Changing a nanobody's fit to a bacterial cytochrome C

The site on this cytochrome C from Verrucomicrobiota poses a problem of mixed chemistry. Oily leucine, methionine, valine and phenylalanine side chains lie on helices, bordered by loops rich in acidic residues. A binder has to cover the oily surface while accommodating the charges and backbone groups around it.

Target sequence: MSKLTTIVALAWMMVGSTALVKADDTPLGKEMGAMNDAFKALSKETDPVKGAALAREAAEASLKGIPLTPVFITDMIPDPKEKAKAVADYRKMMAQAFIVFCDIETAFIDGKTEDVAKLVKDAKALKKEGHNKYIEEE

Starting nanobody: EVQLVESGGGLVQTGDSLRLSCAASGSTSGLYVLAWFRQAPGKQRELVARVIGEDNIYYADFAKVRFTISRDTAKQTVYLQMSSLRPEDTAVYYCAVIYNYQLYWGQGTQVTVSS

This is the structural model for those sequences.
């Protein structure tokens, strides 16, 4: 995507006194949506094959989200040292989510339904913490 | 879609107070991070204050004593109360929110402080 084309389009649309932004077009928004959709589906899934596939989808989305820094960190943390630490913390939390989703995939494959329930709780806690810190209220 | 409209700017004298308002409309459920920025002529846009949720507030050093950010969730409005204004506070003030992984900006309201 050309940076110049995007800037010109946004500036032109703002002539109407209303800030217009490309909602749902951000790379991070796409991956967080995919992760959330897969996570919601796997939480209700009873078929181990389908559950494992959904867990893999959630893991892949969380992995793709690691290099995608939230706008809270880029735009709302002015001190460079604190910003750098927040980037590292965000990446760590996304990596932890990836690990939990991989464990959920394995638990589905092994047919360990109690392990899946516990790991789903762990994933919910990580998602809520990351959203409250860096993205938006749950 | 979130739309932001600032108001309350104007020309004032050193020592005066102003209250800026920012009304949010559209898909406003879940607005969590709300902020005021300012941009003086020839300078970069800088954070003035932000509120996370209801009471997690940050102020830039120049704003800590003289400015107060607040929100009214029922009215979907964020405020910046500015007191003891100085000529160096002259800038366009922008409201900003984070929604759906994106930063939304208002059109800005001019504040001009004469000596």
């Amino acid at each position: 995507m050309s940076k110049l084309t995007t800037i010109v389009a946004l500036a032109w649309m703002m002539v109407g006194s209303t800030a217009l932004v490309k909602a749902d077009d951000t790379p991070l928004g796409k991956e967080m949506g995919a992760m959330n959709d897969a996570f919601k589906a796997l939480s209700k899934e009873t078929d181990p094959v389908k559950g494992a596939a959904l867990a893999r989808e959630a893991a892949e989305a969380s992995l793709k989200g690691i290099p995608l820094t939230p706008v809270f960190i880029t735009d709302m943390i002015p001190d460079p040292k604190e910003k750098a630490k927040a980037v590292a913390d965000y990446r760590k939390m996304m990596a932890q989510a990836f690990i939990v989703f991989c464990d959920i995939e394995t638990a589905f494959i092994d047919g360990k339904t109690e392990d899946v329930a516990k790991l789903v709780k762990d994933a919910k806690a990580l998602k809520k913490e990351g959203h409250n810190k860096y993205i938006e209220e749950e | 879609e979130v739309q932001l409209v600032e108001s309350g700017g104007g020309l004032v004298q050193t020592g005066d107070s102003l209250r800026l308002s920012c009304a949010a409309s559209g898909s406003t459920s879940g607005l969590y991070v709300l902020a005021w920025f300012r941009q003086a002529p020839g300078k970069q846009r800088e954070l003035v204050a932000r509120v996370i949720g209801e009471d997690n507030i940050y102020y830039a050093d120049f704003a800590k004593v003289r400015f107060t950010i607040s929100r009214d969730t029922a009215k979907q409005t964020v405020y910046l109360q500015m007191s003891s204004l100085r000529p160096e506070d002259t800038a366009v003030y922008y409201c900003a929110v984070i929604y759906n992984y994106q930063l939304y900006w208002g059109q800005g309201t001019q504040v001009t402080v004469s000596s």

All structures and outcomes here are model predictions rather than experimental results. Numbering runs sequentially along each chain, with no antibody scheme. Swaps are always in the binder, whose binding loops are CDR1, CDR2 and CDR3. Each mutant is compared with the current lead, initially the starting nanobody.

1. Were the binder to take on Y to R at position 99, predicted binding would stay about the same. This CDR3 tyrosine only grazes target E136, and arginine finds no lasting partner despite its opposite charge. The binder shifts and its N100 meets target A23, but the lead stands.

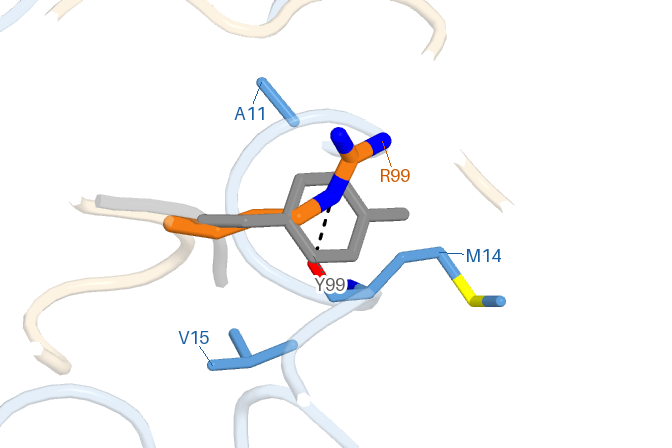
Y to R at position 99 with target A11, M14 and V15; close-ups show old side chains in gray, new ones in orange and target residues in blue. These views use one predicted model apiece and draw its polar contacts as dashes; some don't hold up in repeat predictions, and the text doesn't count them.

2. With Q to W at position 102, the modelled interaction suffers badly. In CDR3, glutamine hydrogen-bonds to the backbone of target A23 and touches target T26. The mutant cannot be placed reliably, perhaps because a bulky ring cannot reproduce that polar fit.

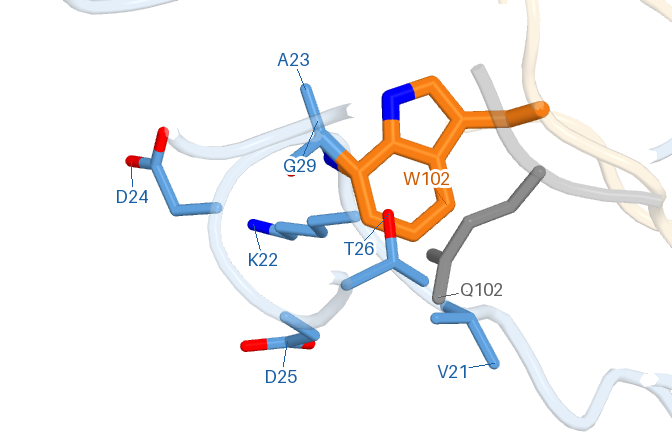
Q to W at position 102, with target A23, D24 and T26.

3. The binder with Y to S at position 101 and Q to V at position 102 is predicted to fall far short of the current lead. The CDR3 tyrosine covers target L28, G29, M32, H131 and I135. Serine is much smaller and valine lacks glutamine's amide, so either could explain why no dependable complex emerges.

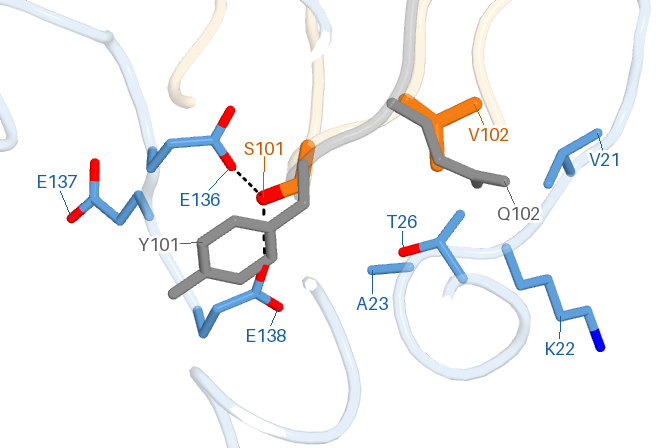
Y to S at position 101 and Q to V at position 102, with target A23, T26 and E136.

4. A swap of R to F at position 50 greatly weakens predicted affinity. The CDR2 arginine lies against target F72 and M76 and hydrogen-bonds to the latter's backbone. Phenylalanine is oily but cannot make that bond, and the mutant's placement is uncertain.

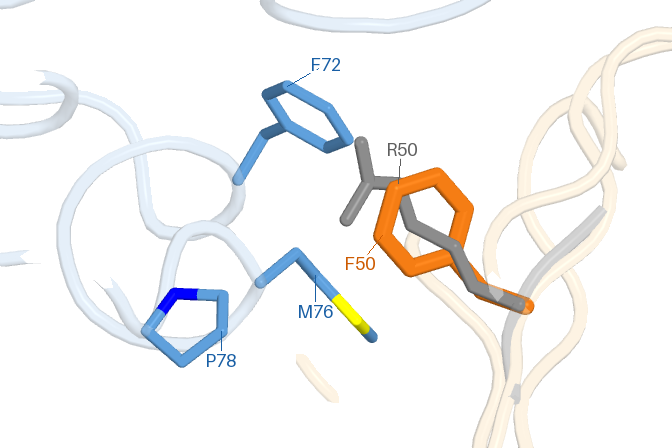
R to F at position 50, with target F72, M76 and P78.

5. Should Y to E at position 99 be adopted, the target is expected to be held more weakly. Glutamate puts a negative charge beside target E136, which tyrosine merely brushes. Repulsion probably outweighs a new hydrogen bond from binder Y101 to target H131.

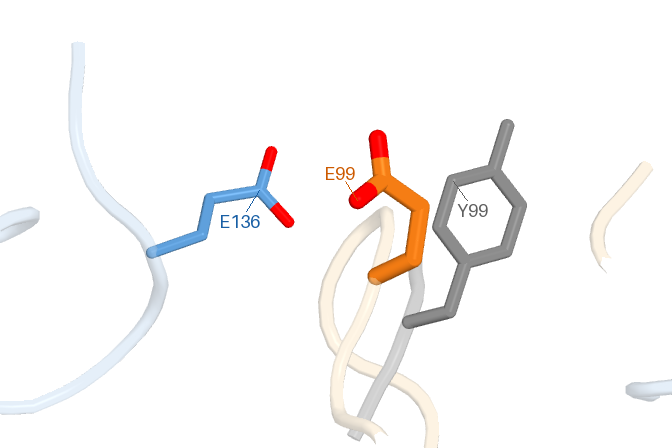
Y to E at position 99, with target E136.

6. Were the binder to take on G to Q at position 30 and Y to K at position 101, the computed result would be a large loss of binding. The CDR1 glycine skims target E136 and E137, while the tyrosine covers the patch around target L28. Losing that ring is a plausible cause, but the swaps are not separated and the modelled complex is unreliable.

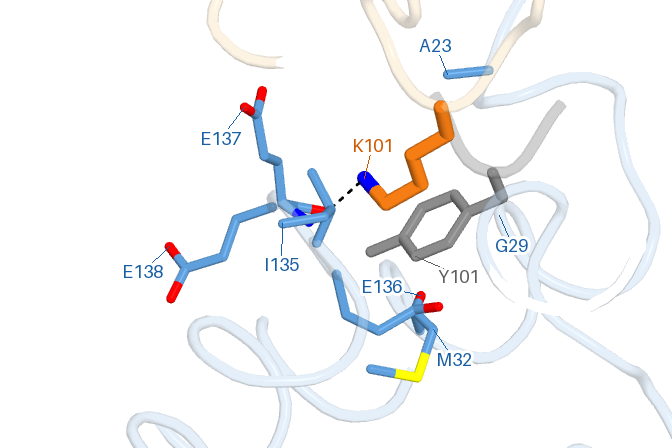
Y to K at position 101, with target G29, M32 and I135.

7. With Y to F at position 99 and L to D at position 103, the predicted interaction suffers severely. The tyrosine makes little contact, but the CDR3 leucine rests against target D75, which aspartate might repel. With no trustworthy placement and both swaps present, that remains a guess.

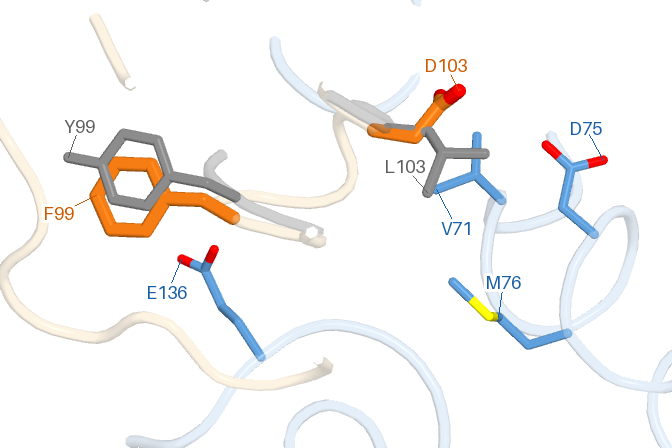
Y to F at position 99 and L to D at position 103, with target D75 and E136.

8. The binder with I to H at position 52 and L to T at position 103 is predicted to outbind the current lead. In CDR2, histidine keeps isoleucine's contact with target F72 and also reaches target K133. Threonine hydrogen-bonds to target D75, offering the acid a polar partner where leucine only leans on it. The binder shifts, and its framework L47 leaves target M76. Either swap may deserve the credit, and both enter the new lead.

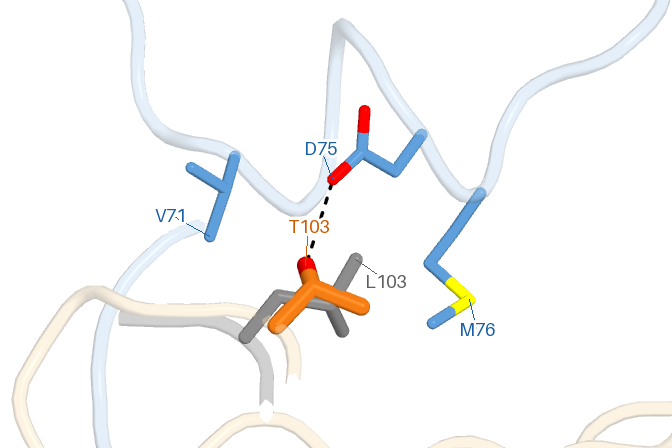
L to T at position 103, with target V71, D75 and M76.

9. Swapping A to L at position 96 and Y to E at position 101 sharply lowers predicted affinity. In CDR3, leucine presses against target M76, which alanine hardly reaches. Glutamate bonds to the backbone of target V71 but gives up tyrosine's contacts with target M32 and I135. Binder F37 and Y58 also lose target M76 and P78, respectively, so new contacts apparently fail to repay the lost oily ones.

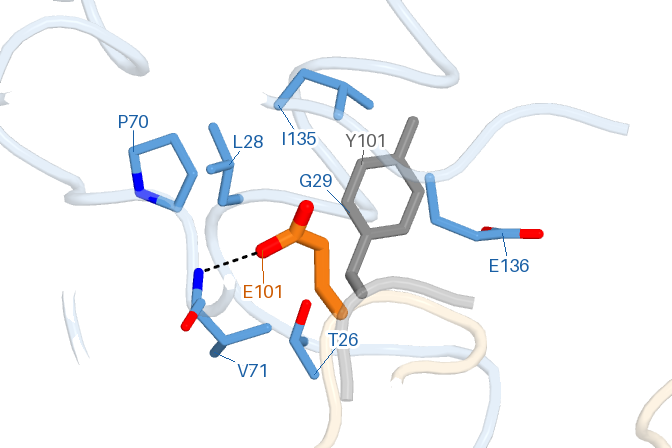
Y to E at position 101, with target T26, L28 and V71.

10. Should R to V at position 50 be adopted, the modelled hold on the target will be weaker. Valine scarcely reaches target F72 and M76 and, like phenylalanine, cannot make arginine's backbone hydrogen bond. The position seems to need both reach and a donor.

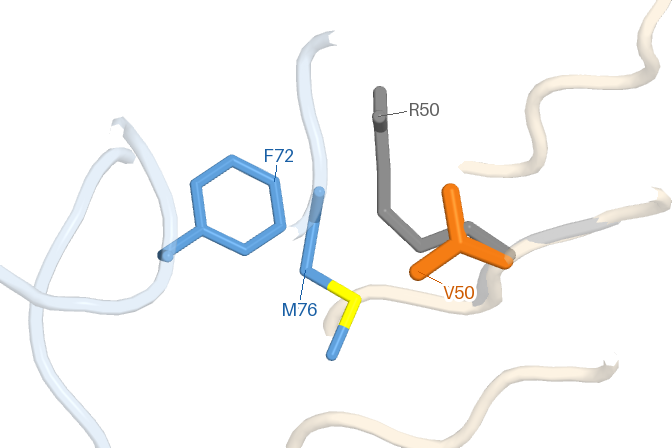
R to V at position 50, with target F72 and M76.

11. Were the binder to take on N to Q at position 100, little change in binding would be expected. The CDR3 asparagine sits at the fringe of target D24 and E136, and the longer glutamine meets target A23. That contact brings no evident gain, and the lead stays.

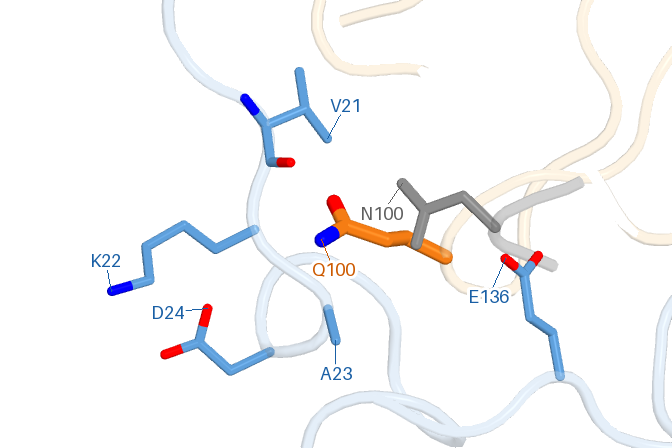
N to Q at position 100, with target A23, D24 and E136.

12. With V to T at position 33, the modelled interaction benefits. This CDR1 valine touches target F72 and M76, whereas threonine, similar in shape but carrying a hydroxyl, keeps only F72. Binder H52 now hydrogen-bonds to the backbone of target H131 and contacts target I135, so the gain may be indirect. This mutant becomes the current lead.

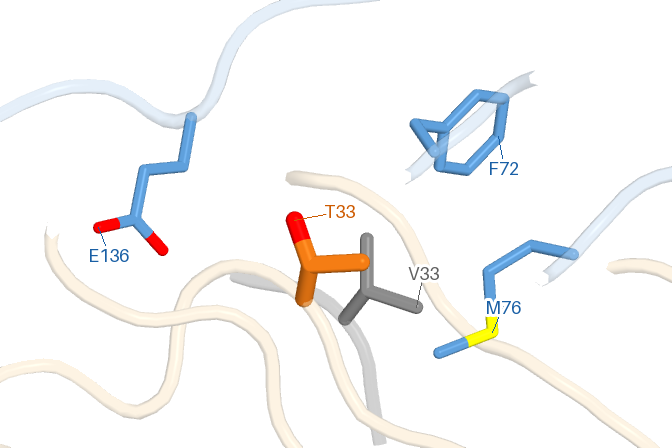
V to T at position 33, with target F72, M76 and E136.

13. The binder with Q to F at position 102 is predicted to underperform the current lead. Glutamine here touches target A23 and T26 and bonds to the backbone of target D24, while phenylalanine trades all this for target V21. As with tryptophan, a ring seems a poor substitute for the amide.

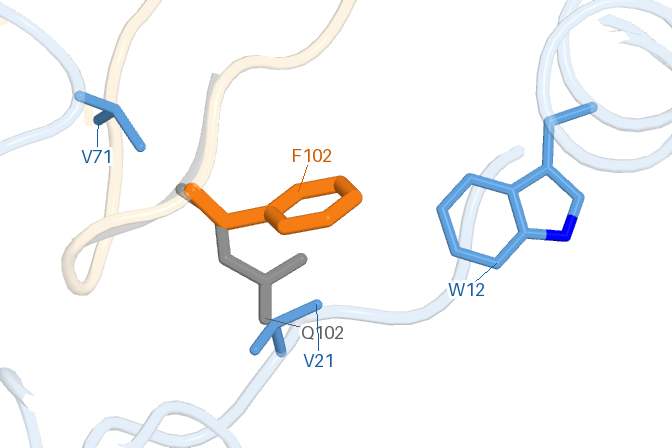
Q to F at position 102, with target W12, V21 and V71.

14. Swapping N to I at position 100 and Y to S at position 101 greatly weakens computed affinity. Position 100 bonds to target E136 through its own backbone, which isoleucine could in principle preserve. Suspicion therefore falls on losing tyrosine's broad coverage around target L28, though the mutant yields no reliable structure to check.

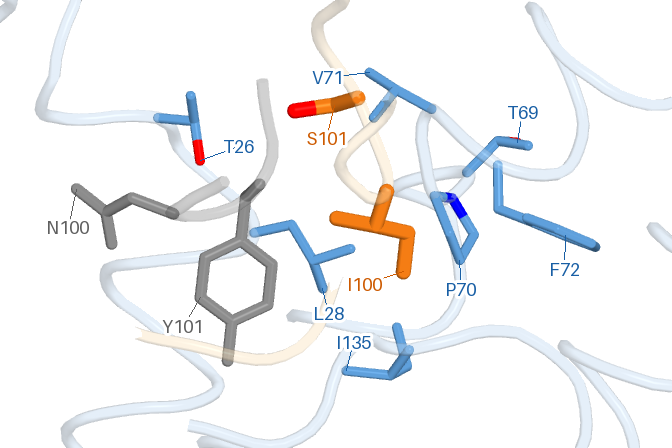
N to I at position 100 and Y to S at position 101, with target T26, L28 and I135.

15. Should I to D at position 98 be adopted, the target is predicted to be held less tightly. The CDR3 isoleucine nestles against target V71, F72 and M76. Aspartate loses F72 and brings its charge near target E136, so poorer oily contact and repulsion probably both contribute.

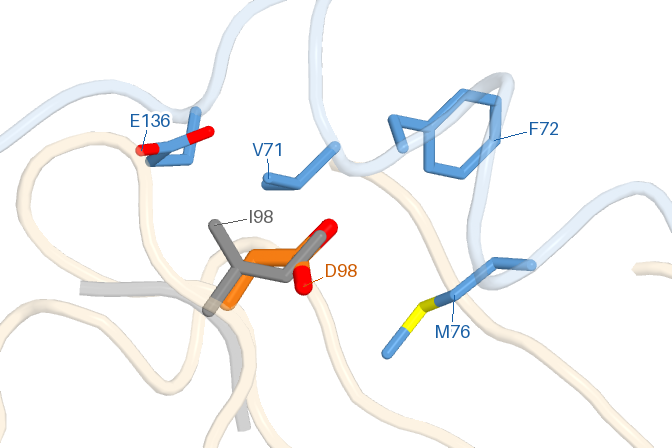
I to D at position 98, with target V71, F72, M76 and E136.

16. Were the binder to take on I to N at position 98 and T to M at position 103, predicted binding would drop steeply. Asparagine only skims the cluster that isoleucine fills. Methionine touches target V71, D75 and M76 but forfeits threonine's hydrogen bond. Bonds from binder H52 and N100 also vanish, and neither swap can be blamed alone.

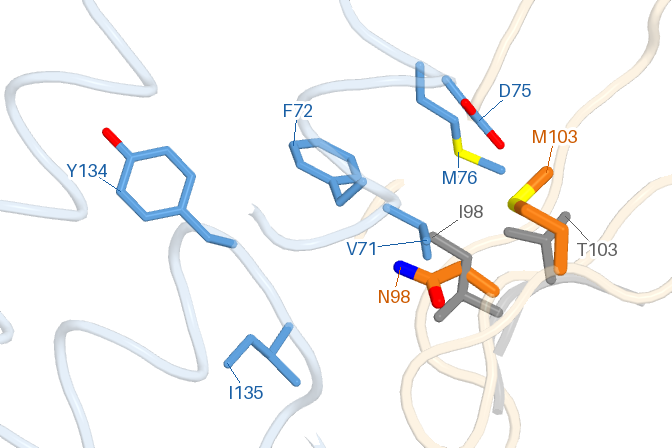
I to N at position 98 and T to M at position 103, with target V71, D75 and M76.

17. With A to F at position 35 and H to D at position 52, the computed interaction suffers heavily. In CDR1, phenylalanine adds target F72 to alanine's contact with target M76. Aspartate keeps none of histidine's contacts, and as the binder shifts, its Y32 leaves target E136 and E137. Crowding by the new ring, loss of histidine, or both may be responsible.

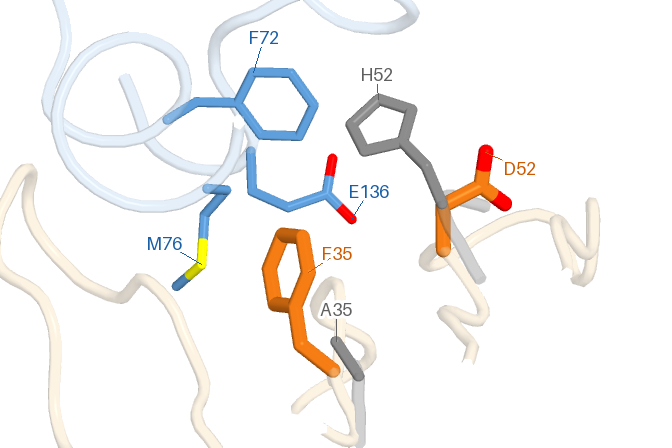
A to F at position 35 and H to D at position 52, with target F72, M76 and E136.

18. The binder with T to V at position 33 and I to S at position 98 is predicted to trail the current lead by far. Valine regains target M76, but binder H52 loses target H131 and I135, reversing the earlier gain. Serine is probably too small and polar to replace isoleucine against target V71, F72 and M76.

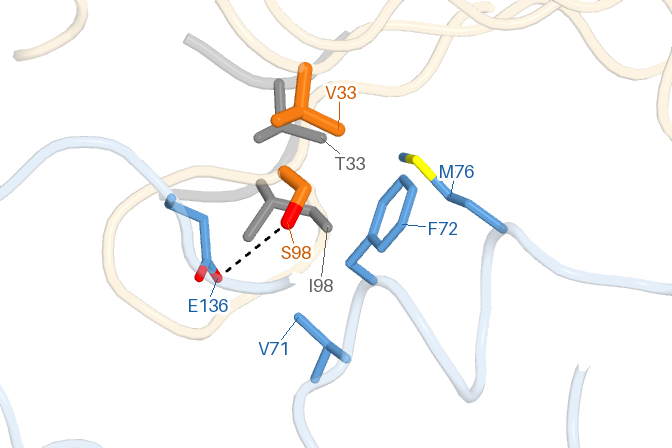
T to V at position 33 and I to S at position 98, with target V71, F72 and M76.

The best design is mutant 12, carrying V to T at position 33, I to H at position 52 and L to T at position 103. It is predicted to bind far better than the starting nanobody, and its interface is modelled with confidence.

Final nanobody: EVQLVESGGGLVQTGDSLRLSCAASGSTSGLYTLAWFRQAPGKQRELVARVHGEDNIYYADFAKVRFTISRDTAKQTVYLQMSSLRPEDTAVYYCAVIYNYQTYWGQGTQVTVSS

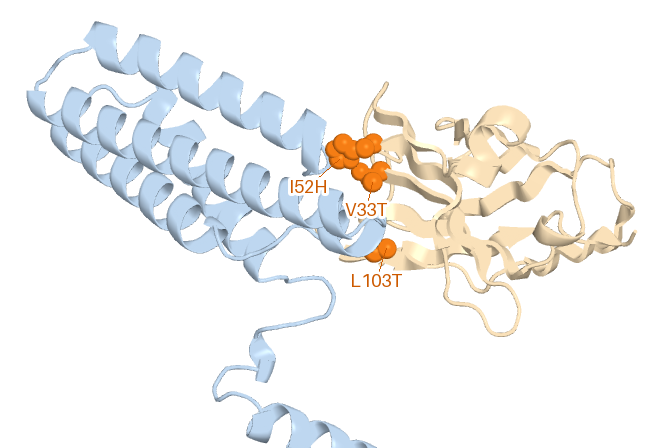
The whole final complex, with the target in pale blue, the binder in pale orange and the changed side chains as orange spheres.

The predictions favor an oily center surrounded by hydrogen bonds. Binder I98 supplies a hydrophobic side chain for target V71, F72 and M76, supported by binder A35 and F37, while binder L47 and Y58 cover target P78. Binder Y101 spreads a large ring over target L28, M32 and I135. Every mutant lacking it fares much worse, although it is never swapped alone.

Around that center, the models prefer a long donor, R50, and an amide, Q102, each bonding to target backbone. They also favor the small, polar T33 and, as a pair, H52 against target F72 and the H131 backbone with T103 bonding to target D75. Positions 99 and 100 tolerate some change. The predictions argue against acids near target E136, aromatic replacements at 50 or 102, and small or polar residues at 98.